# Side-chain changes in a minibinder against a DUF3847 protein

Target, a DUF3847 domain-containing protein from Actinomycetes: MASQIEQRRKSLGGQIAQNTRWGHHEKAQEARRELHFLNAEEYIKNLVDSFPPLTPEQRDRLADLLRGA

Starting minibinder, 92 residues: SKFLKRLPKAMAGNNAEIAFIFLALVQDEDVKETYRKSDDEEEFGDFLGKRFRKKLEEAGVLTPEIEKFIAKVRKALFKFFDEIMKIFEDDD

Computed backbone of the complex, before any changes:
């Protein structure tokens, strides 16, 4: 069964092809940027989801670092 | 810019701090410049891994398990960075 994300990619691929065929190049480029974003979102989600579990102390230390800039 | 604002939904979870570190890397001008000058995907992935490791070390959360994770995911770090750069560089 195709995922909702894979259905979205397929739809964007079709939008790129159709807009390119009909000369709507700005719309085709926006669809390409959206497709790049979906790919990036998948990679970062997998990285974050697979990151080793942090202890509460470790999470507090990271939060402090991010707040202190 | 609008694309990076769409990523914060993952930041409400247990790993939000890690997501913020990844987002900081893609906004770092020195890292971006290194990407533009690099002609070797594996070498840049290693560079990304070292910068990510440095942030964790600064926070005092670096462990052997996390070191193994960083080594394992260098390619995924590159792929994420590469997709983000394609959005920005095509947005002329």
């Amino acid at each position: 069964m195709a995922s909702q994300i894979e259905q979205r990619r397929k739809s964007l691929g079709g939008q790129i092809a159709q807009n390119t065929r009909w000369g709507h190049h700005e719309k085709a480029q926006e669809a390409r940027r959206e497709l790049h974003f979906l790919n990036a979102e998948e990679y970062i989600k997998n990285l974050v989801d697979s990151f080793p579990p942090l202890t509460p102390e470790q999470r507090d230390r990271l939060a402090d670092l991010l707040r202190g800039a | 810019s609008k694309f990076l604002k769409r990523l914060p939904k993952a930041m409400a979870g247990n790993n939000a701090e890690i997501a913020f570190i990844f987002l900081a890397l893609v906004q770092d001008e020195d890292v971006k410049e290194t990407y533009r000058k690099s002609d070797d995907e594996e070498e840049f992935g290693d560079f990304l891994g070292k910068r990510f490791r440095k942030k964790l070390e600064e926070a005092g959360v670096l462990t052997p398990e996390i070191e193994k994770f960083i080594a394992k995911v260098r390619k995924a770090l590159f792929k994420f960075f590469d997709e983000i750069m394609k959005i920005f560089e095509d947005d002329d």

The site was largely helical. It ran from the target's R33, H36 and F37, past I44, L47 and V48, through a loop spanning F51 to L54, and on to R59, L62 and L66. The binder met it with helices 1, 2, 4 and 5 and nearby loops. Every change below was made in the binder, and each mutant was compared with the incumbent, the best design up to then. All structures and shifts in binding were computed, and none was measured.

## 1. I18→T/L77→P

I18→T/L77→P ranked far lower than the starting design, and no reliable bound arrangement emerged. I18 in helix 2 had rested against the target's F51 and L54, a greasy patch that a smaller, polar threonine would cover poorly. L77 only grazed the target's L47, but proline could have disrupted helix 5. Either might have been responsible.

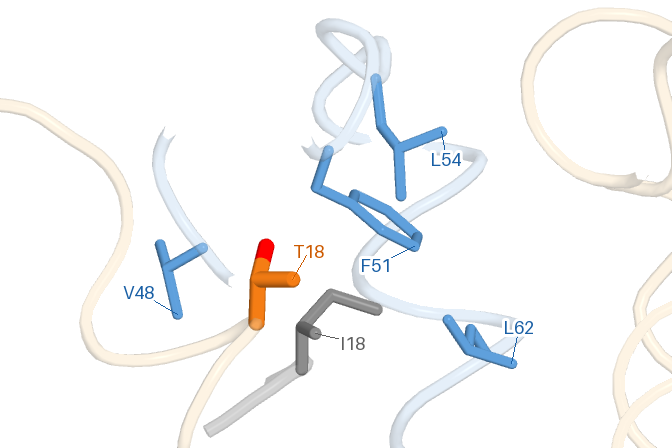
I18→T near the target's V48, F51, L54 and L62, with the old side chain gray, the new one orange and target residues blue. These views use one predicted model apiece and draw its polar contacts as dashes; a bond that most other predictions lack is treated as absent in the text.

## 2. A19→W/F69→T

With A19→W/F69→T, the modelled interaction got weaker. The tryptophan in helix 2 reached the target's I44. In helix 5, however, F69 had spanned the target's L47, S50, F51 and P52, and threonine kept only S50 and F51. Losing the ring's broad coverage plausibly outweighed the new contact.

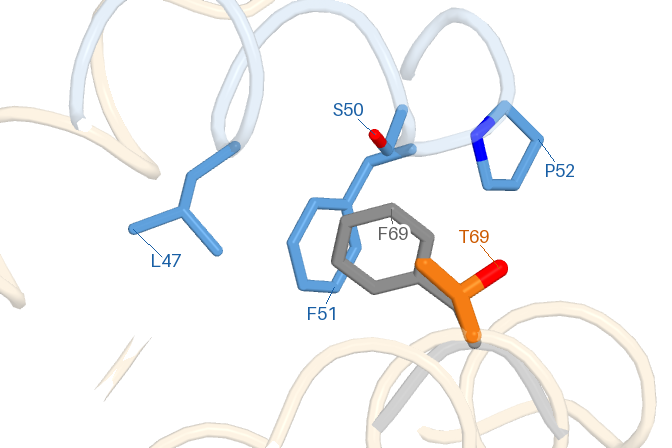
F69→T beside the target's L47, S50, F51 and P52.

## 3. E17→Y/V73→T/E83→K

E17→Y/V73→T/E83→K produced a large predicted loss, and the binder could not be placed with confidence. E17 had lain against the target's L62, A63 and L66, V73 against its L47, and E83 had hydrogen-bonded to its H36 and N39. Added bulk, a hydroxyl beside leucine and a charge reversal were all possible causes.

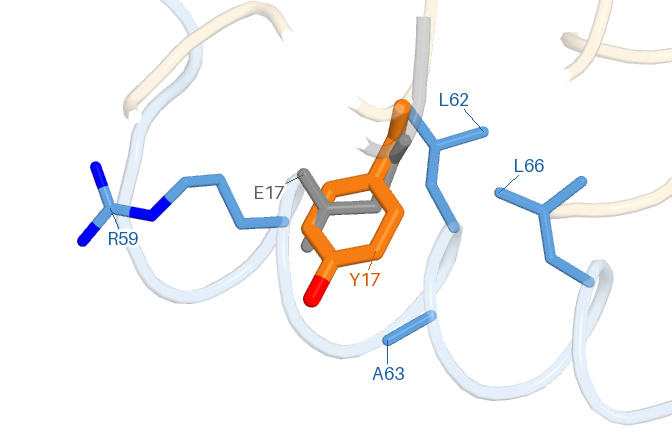
E17→Y with the target's R59, L62, A63 and L66.

## 4. N14→P/D90→T

N14→P/D90→T ranked higher and became the incumbent. N14, in the loop before helix 2, had made no lasting target contact. Now P14 and its neighbor G13 both formed backbone hydrogen bonds to the target's R59, while the binder's N15 gained contact with target L54 and a bond to its backbone. Proline may have stiffened the loop in a useful shape. Late in helix 5, T90 kept the backbone bond to the target's R33 and also reached its Q29. The two contributions could not be separated.

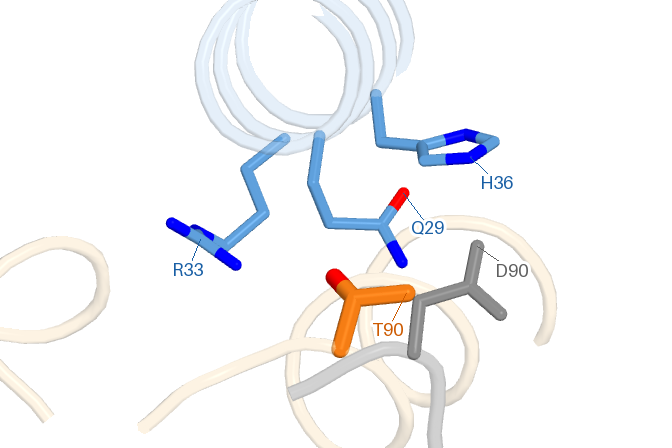
D90→T beside the target's Q29, R33 and H36.

## 5. A16→E/I87→K

By the score, A16→E/I87→K was far inferior. Position 16 only brushed the target's R59, before and after. I87 in helix 5 had covered the target's H36 and F37, whereas lysine left F37 and lay against H36 and R33. Trading a nonpolar contact for a positive charge near arginine was the likelier problem, though untested alone.

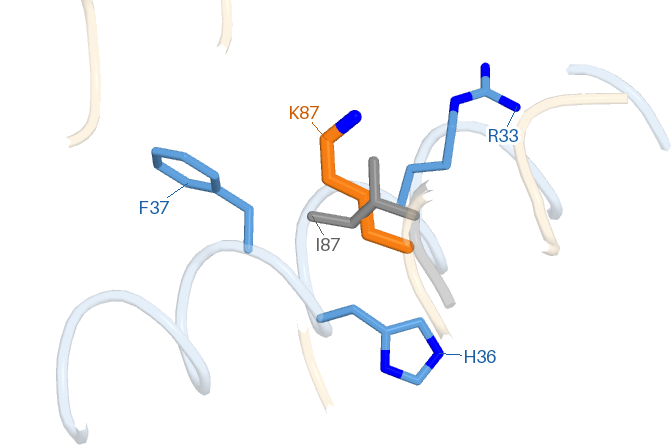
I87→K among the target's R33, H36 and F37.

## 6. V61→M/T90→W

A predicted loss followed V61→M/T90→W. In the loop after helix 4, methionine kept the target's Q58 and L62 but exchanged its R61 for F51. W90 held no lasting contact, giving up the target's Q29 and R33, perhaps because the ring was too bulky there. The binder's G13 and N15 also lost their bonds to target R59 and L54, respectively.

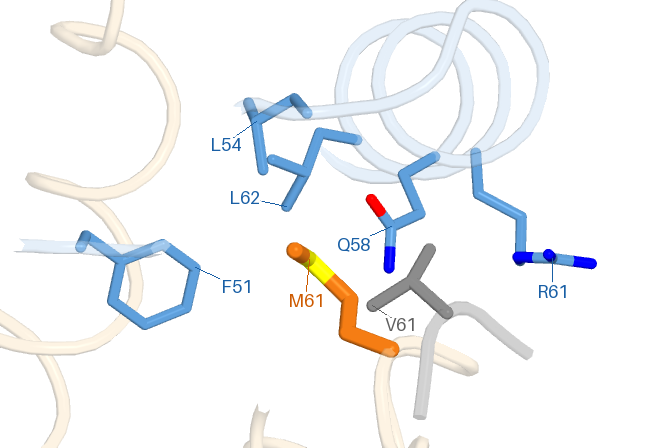
V61→M with the target's F51, L54, Q58, R61 and L62.

## 7. F52→I/E58→Q/I87→M

F52→I/E58→Q/I87→M left the ranking about level, so the incumbent stayed. In helix 4, I52 lost the ring's contact with the target's F51, while Q58 still touched the target's L65. M87 retained the target's H36 and F37 and added R33. A flexible nonpolar chain seemed acceptable at 87, and the F52 contact dispensable, unless the effects cancelled.

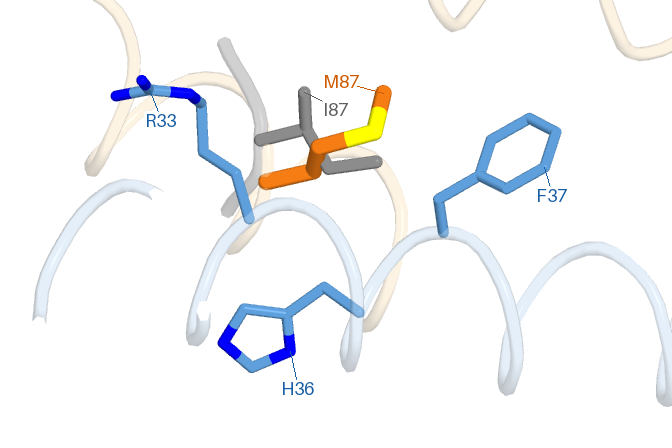
I87→M against the target's R33, H36 and F37.

## 8. E17→R/I21→V

The modelled interaction weakened with E17→R/I21→V. In the incumbent, E17 formed a salt bridge with the target's R59. Arginine put a like charge there instead, and the backbone bonds from the binder's G13 and P14 to R59 disappeared. The shorter V21 only skimmed the target's L66, which isoleucine had pressed against. Both repulsion and looser packing probably mattered.

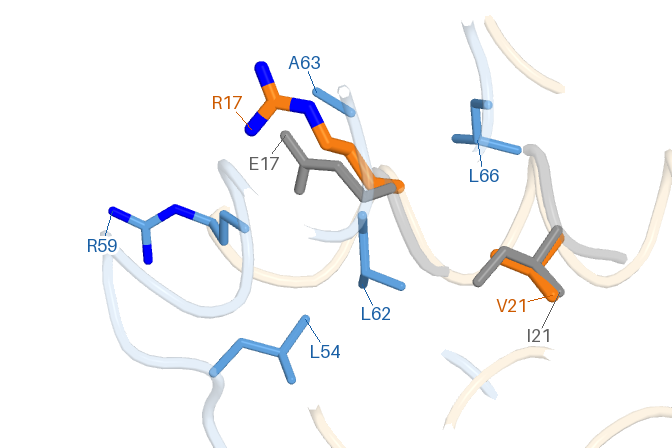
E17→R/I21→V near the target's L54, R59, L62, A63 and L66.

## 9. I18→L/K79→N

I18→L/K79→N made no clear difference to predicted binding and was not kept. Leucine covered the target's F51 and L54 as isoleucine had, consistent with similar size and greasiness being enough. In helix 5, N79 stayed against the target's Y43, as lysine had.

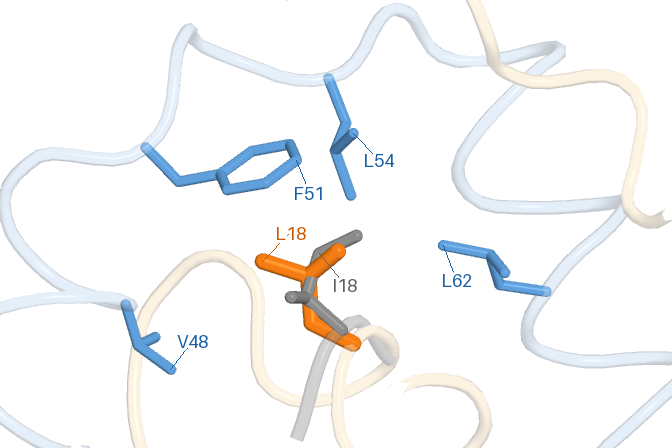
I18→L beside the target's V48, F51, L54 and L62.

## 10. V61→A/I66→L

V61→A/I66→L ranked lower. Alanine kept the target's Q58 and L62 and gained a backbone bond to Q58, but lost the target's R61. L66 in helix 5 still met the target's F51 and P52. Nearby, the binder's L56 left target F51 and its F69 left target L47, suggesting that small differences in shape had unsettled the surrounding packing.

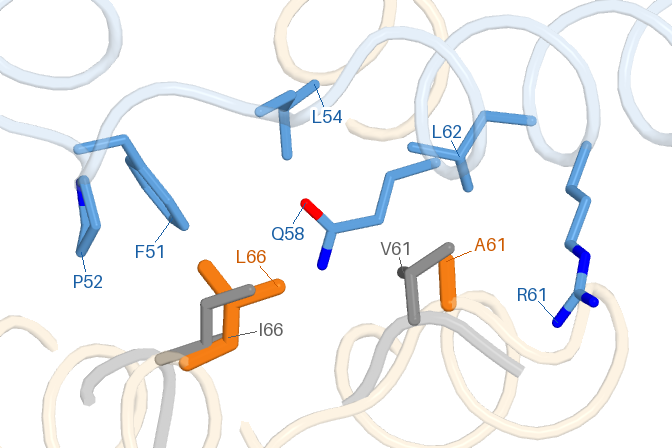
V61→A/I66→L around the target's F51, P52, L54, Q58, R61 and L62.

## 11. M11→K/G13→T

The score placed M11→K/G13→T below the incumbent. M11, in the loop after helix 1, had lain across the target's I44, K45 and V48. Lysine abandoned that mostly nonpolar surface and made only glancing contact with the target's R59. T13 preserved the backbone bond to R59, so losing methionine was the more evident explanation.

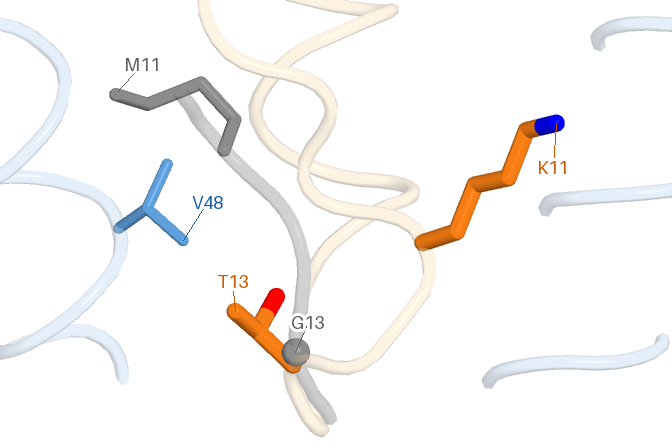
M11→K/G13→T near the target's V48, with the old binder overlaid on the new pose.

## 12. E17→Y/A76→S/L77→K

For E17→Y/A76→S/L77→K, the predicted loss was large. Tyrosine touched the target's R59, L62, A63 and L66 but could not form the salt bridge. As with arginine at 17, the binder's G13 and P14 lost their bonds to R59, hinting that glutamate helped position the loop. S76 and K77 kept the old contacts with the target's L47, the latter still faint, but added polarity beside it and may have destabilized the binder.

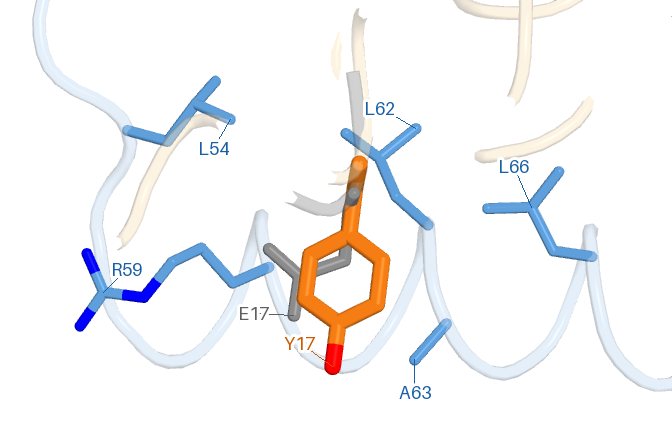
E17→Y with the target's L54, R59, L62, A63 and L66.

## 13. L77→F/F80→L

L77→F/F80→L was inferior by the score. Both helix 5 positions gained contacts: F77 settled against the target's L47, and L80 added the target's Y43 to its A40 and I44. Yet the binder's F22 lost target I44 and V48, and its L7 lost target F37. Moving the aromatic ring may have disturbed the neighboring helices' fit.

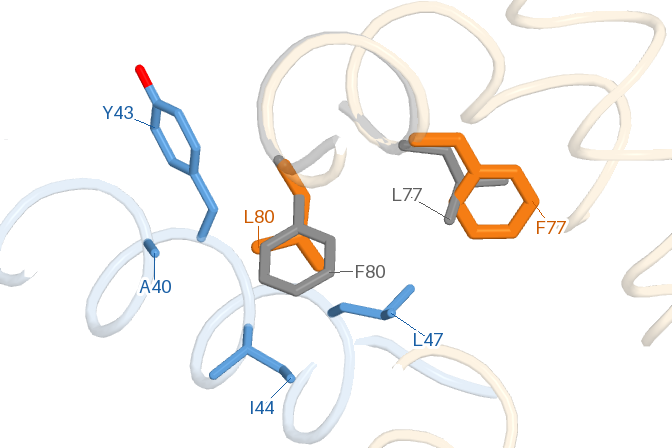
L77→F/F80→L along the target's A40, Y43, I44 and L47.

## 14. N15→A/I87→A/E89→D

N15→A/I87→A/E89→D weakened the modelled interaction. The N15 side chain had hydrogen-bonded to the target backbone at V48, F51 and L54, which a methyl group cannot do. A87 kept the target's F37 but no longer reached its H36. Position 89 had no lasting target contact in either form, so the two truncations were the likelier causes.

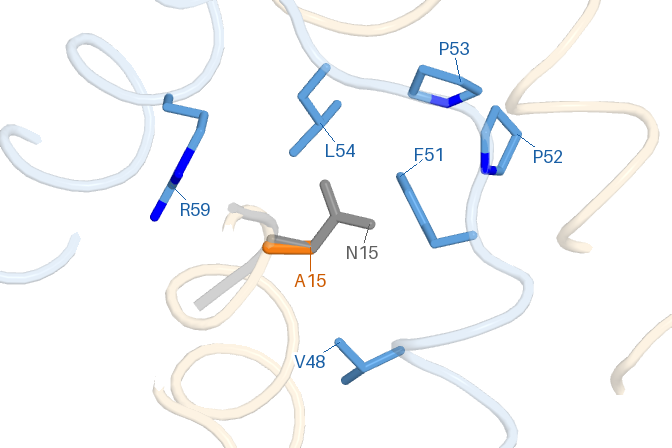
N15→A beside the target's V48, F51, P52, P53, L54 and R59.

## 15. A16→I/I87→L/T90→I

A16→I/I87→L/T90→I ranked roughly even with the incumbent, which remained in place. I16 was still marginal to the target's R59, and L87 preserved contact with the target's H36 and F37. I90 lay against the target's Q29, R32 and R33 without the backbone bond to R33. The extra contact may have compensated, so threonine's hydroxyl did not appear essential.

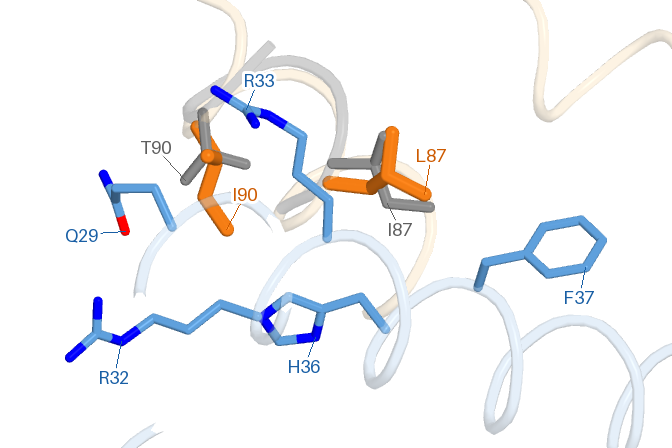
I87→L/T90→I with the target's Q29, R32, R33, H36 and F37.

## 16. K55→I/K79→N/E83→N

K55→I/K79→N/E83→N gave a predicted gain and replaced the incumbent. I55 in helix 4 kept contact with the target's L65, now through a wholly nonpolar side chain. N79 gained a hydrogen bond to the target's Y43. N83 retained the bonds to target H36 and N39, and now lay against H36 rather than Y43. Short neutral amides may have suited this partly polar face. K79→N had brought neither that new bond nor a gain in mutant 9, so any benefit from it probably depended on its companions.

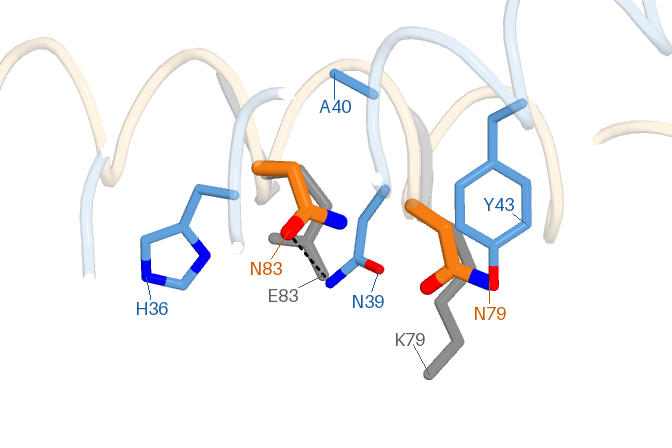
K79→N/E83→N facing the target's H36, N39, A40 and Y43.

## The best design and what the predictions favored

Mutant 16 was the best overall. It carried N14→P/K55→I/K79→N/E83→N/D90→T, ranked higher than the start and had a confidently predicted interface.

Final sequence: SKFLKRLPKAMAGPNAEIAFIFLALVQDEDVKETYRKSDDEEEFGDFLGKRFRKILEEAGVLTPEIEKFIAKVRKALFNFFDNIMKIFETDD

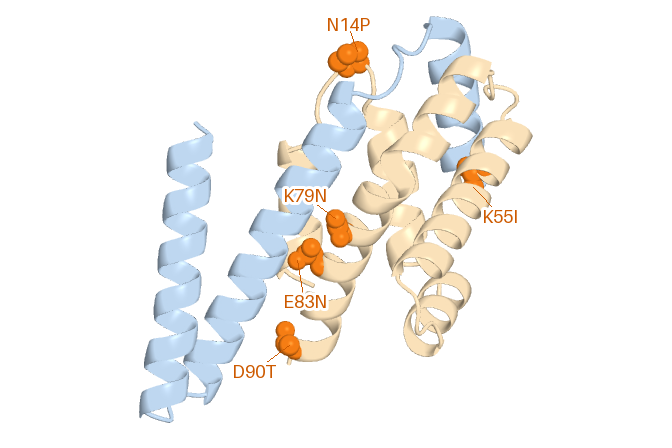
The final complex, with the target pale blue, the binder pale orange and side chains that differ from the start as orange spheres.

Because changes always came in groups, each preference was an inference. The predictions favored nonpolar coverage of the target's I44, L47, V48, F51 and L54, supplied by binder M11, isoleucine or leucine at 18, and the rings of F22, F69 and F80. Valine at 61 fared better than a smaller or longer residue. Against the target's H36 and F37, binder position 87 accepted isoleucine, leucine or methionine.

Around that core, they favored specific polar partners: binder N15 for the target's loop backbone, E17 and the G13–P14 backbone for target R59, and N79 and N83 for target Y43, H36 and N39. Compact threonine or isoleucine suited binder position 90, and isoleucine at 55 suited the target's L65.

The predictions argued against positive charge near the target's R33 or R59, bulky rings at binder positions 17 and 90, proline within helix 5, and polar replacements along the nonpolar core.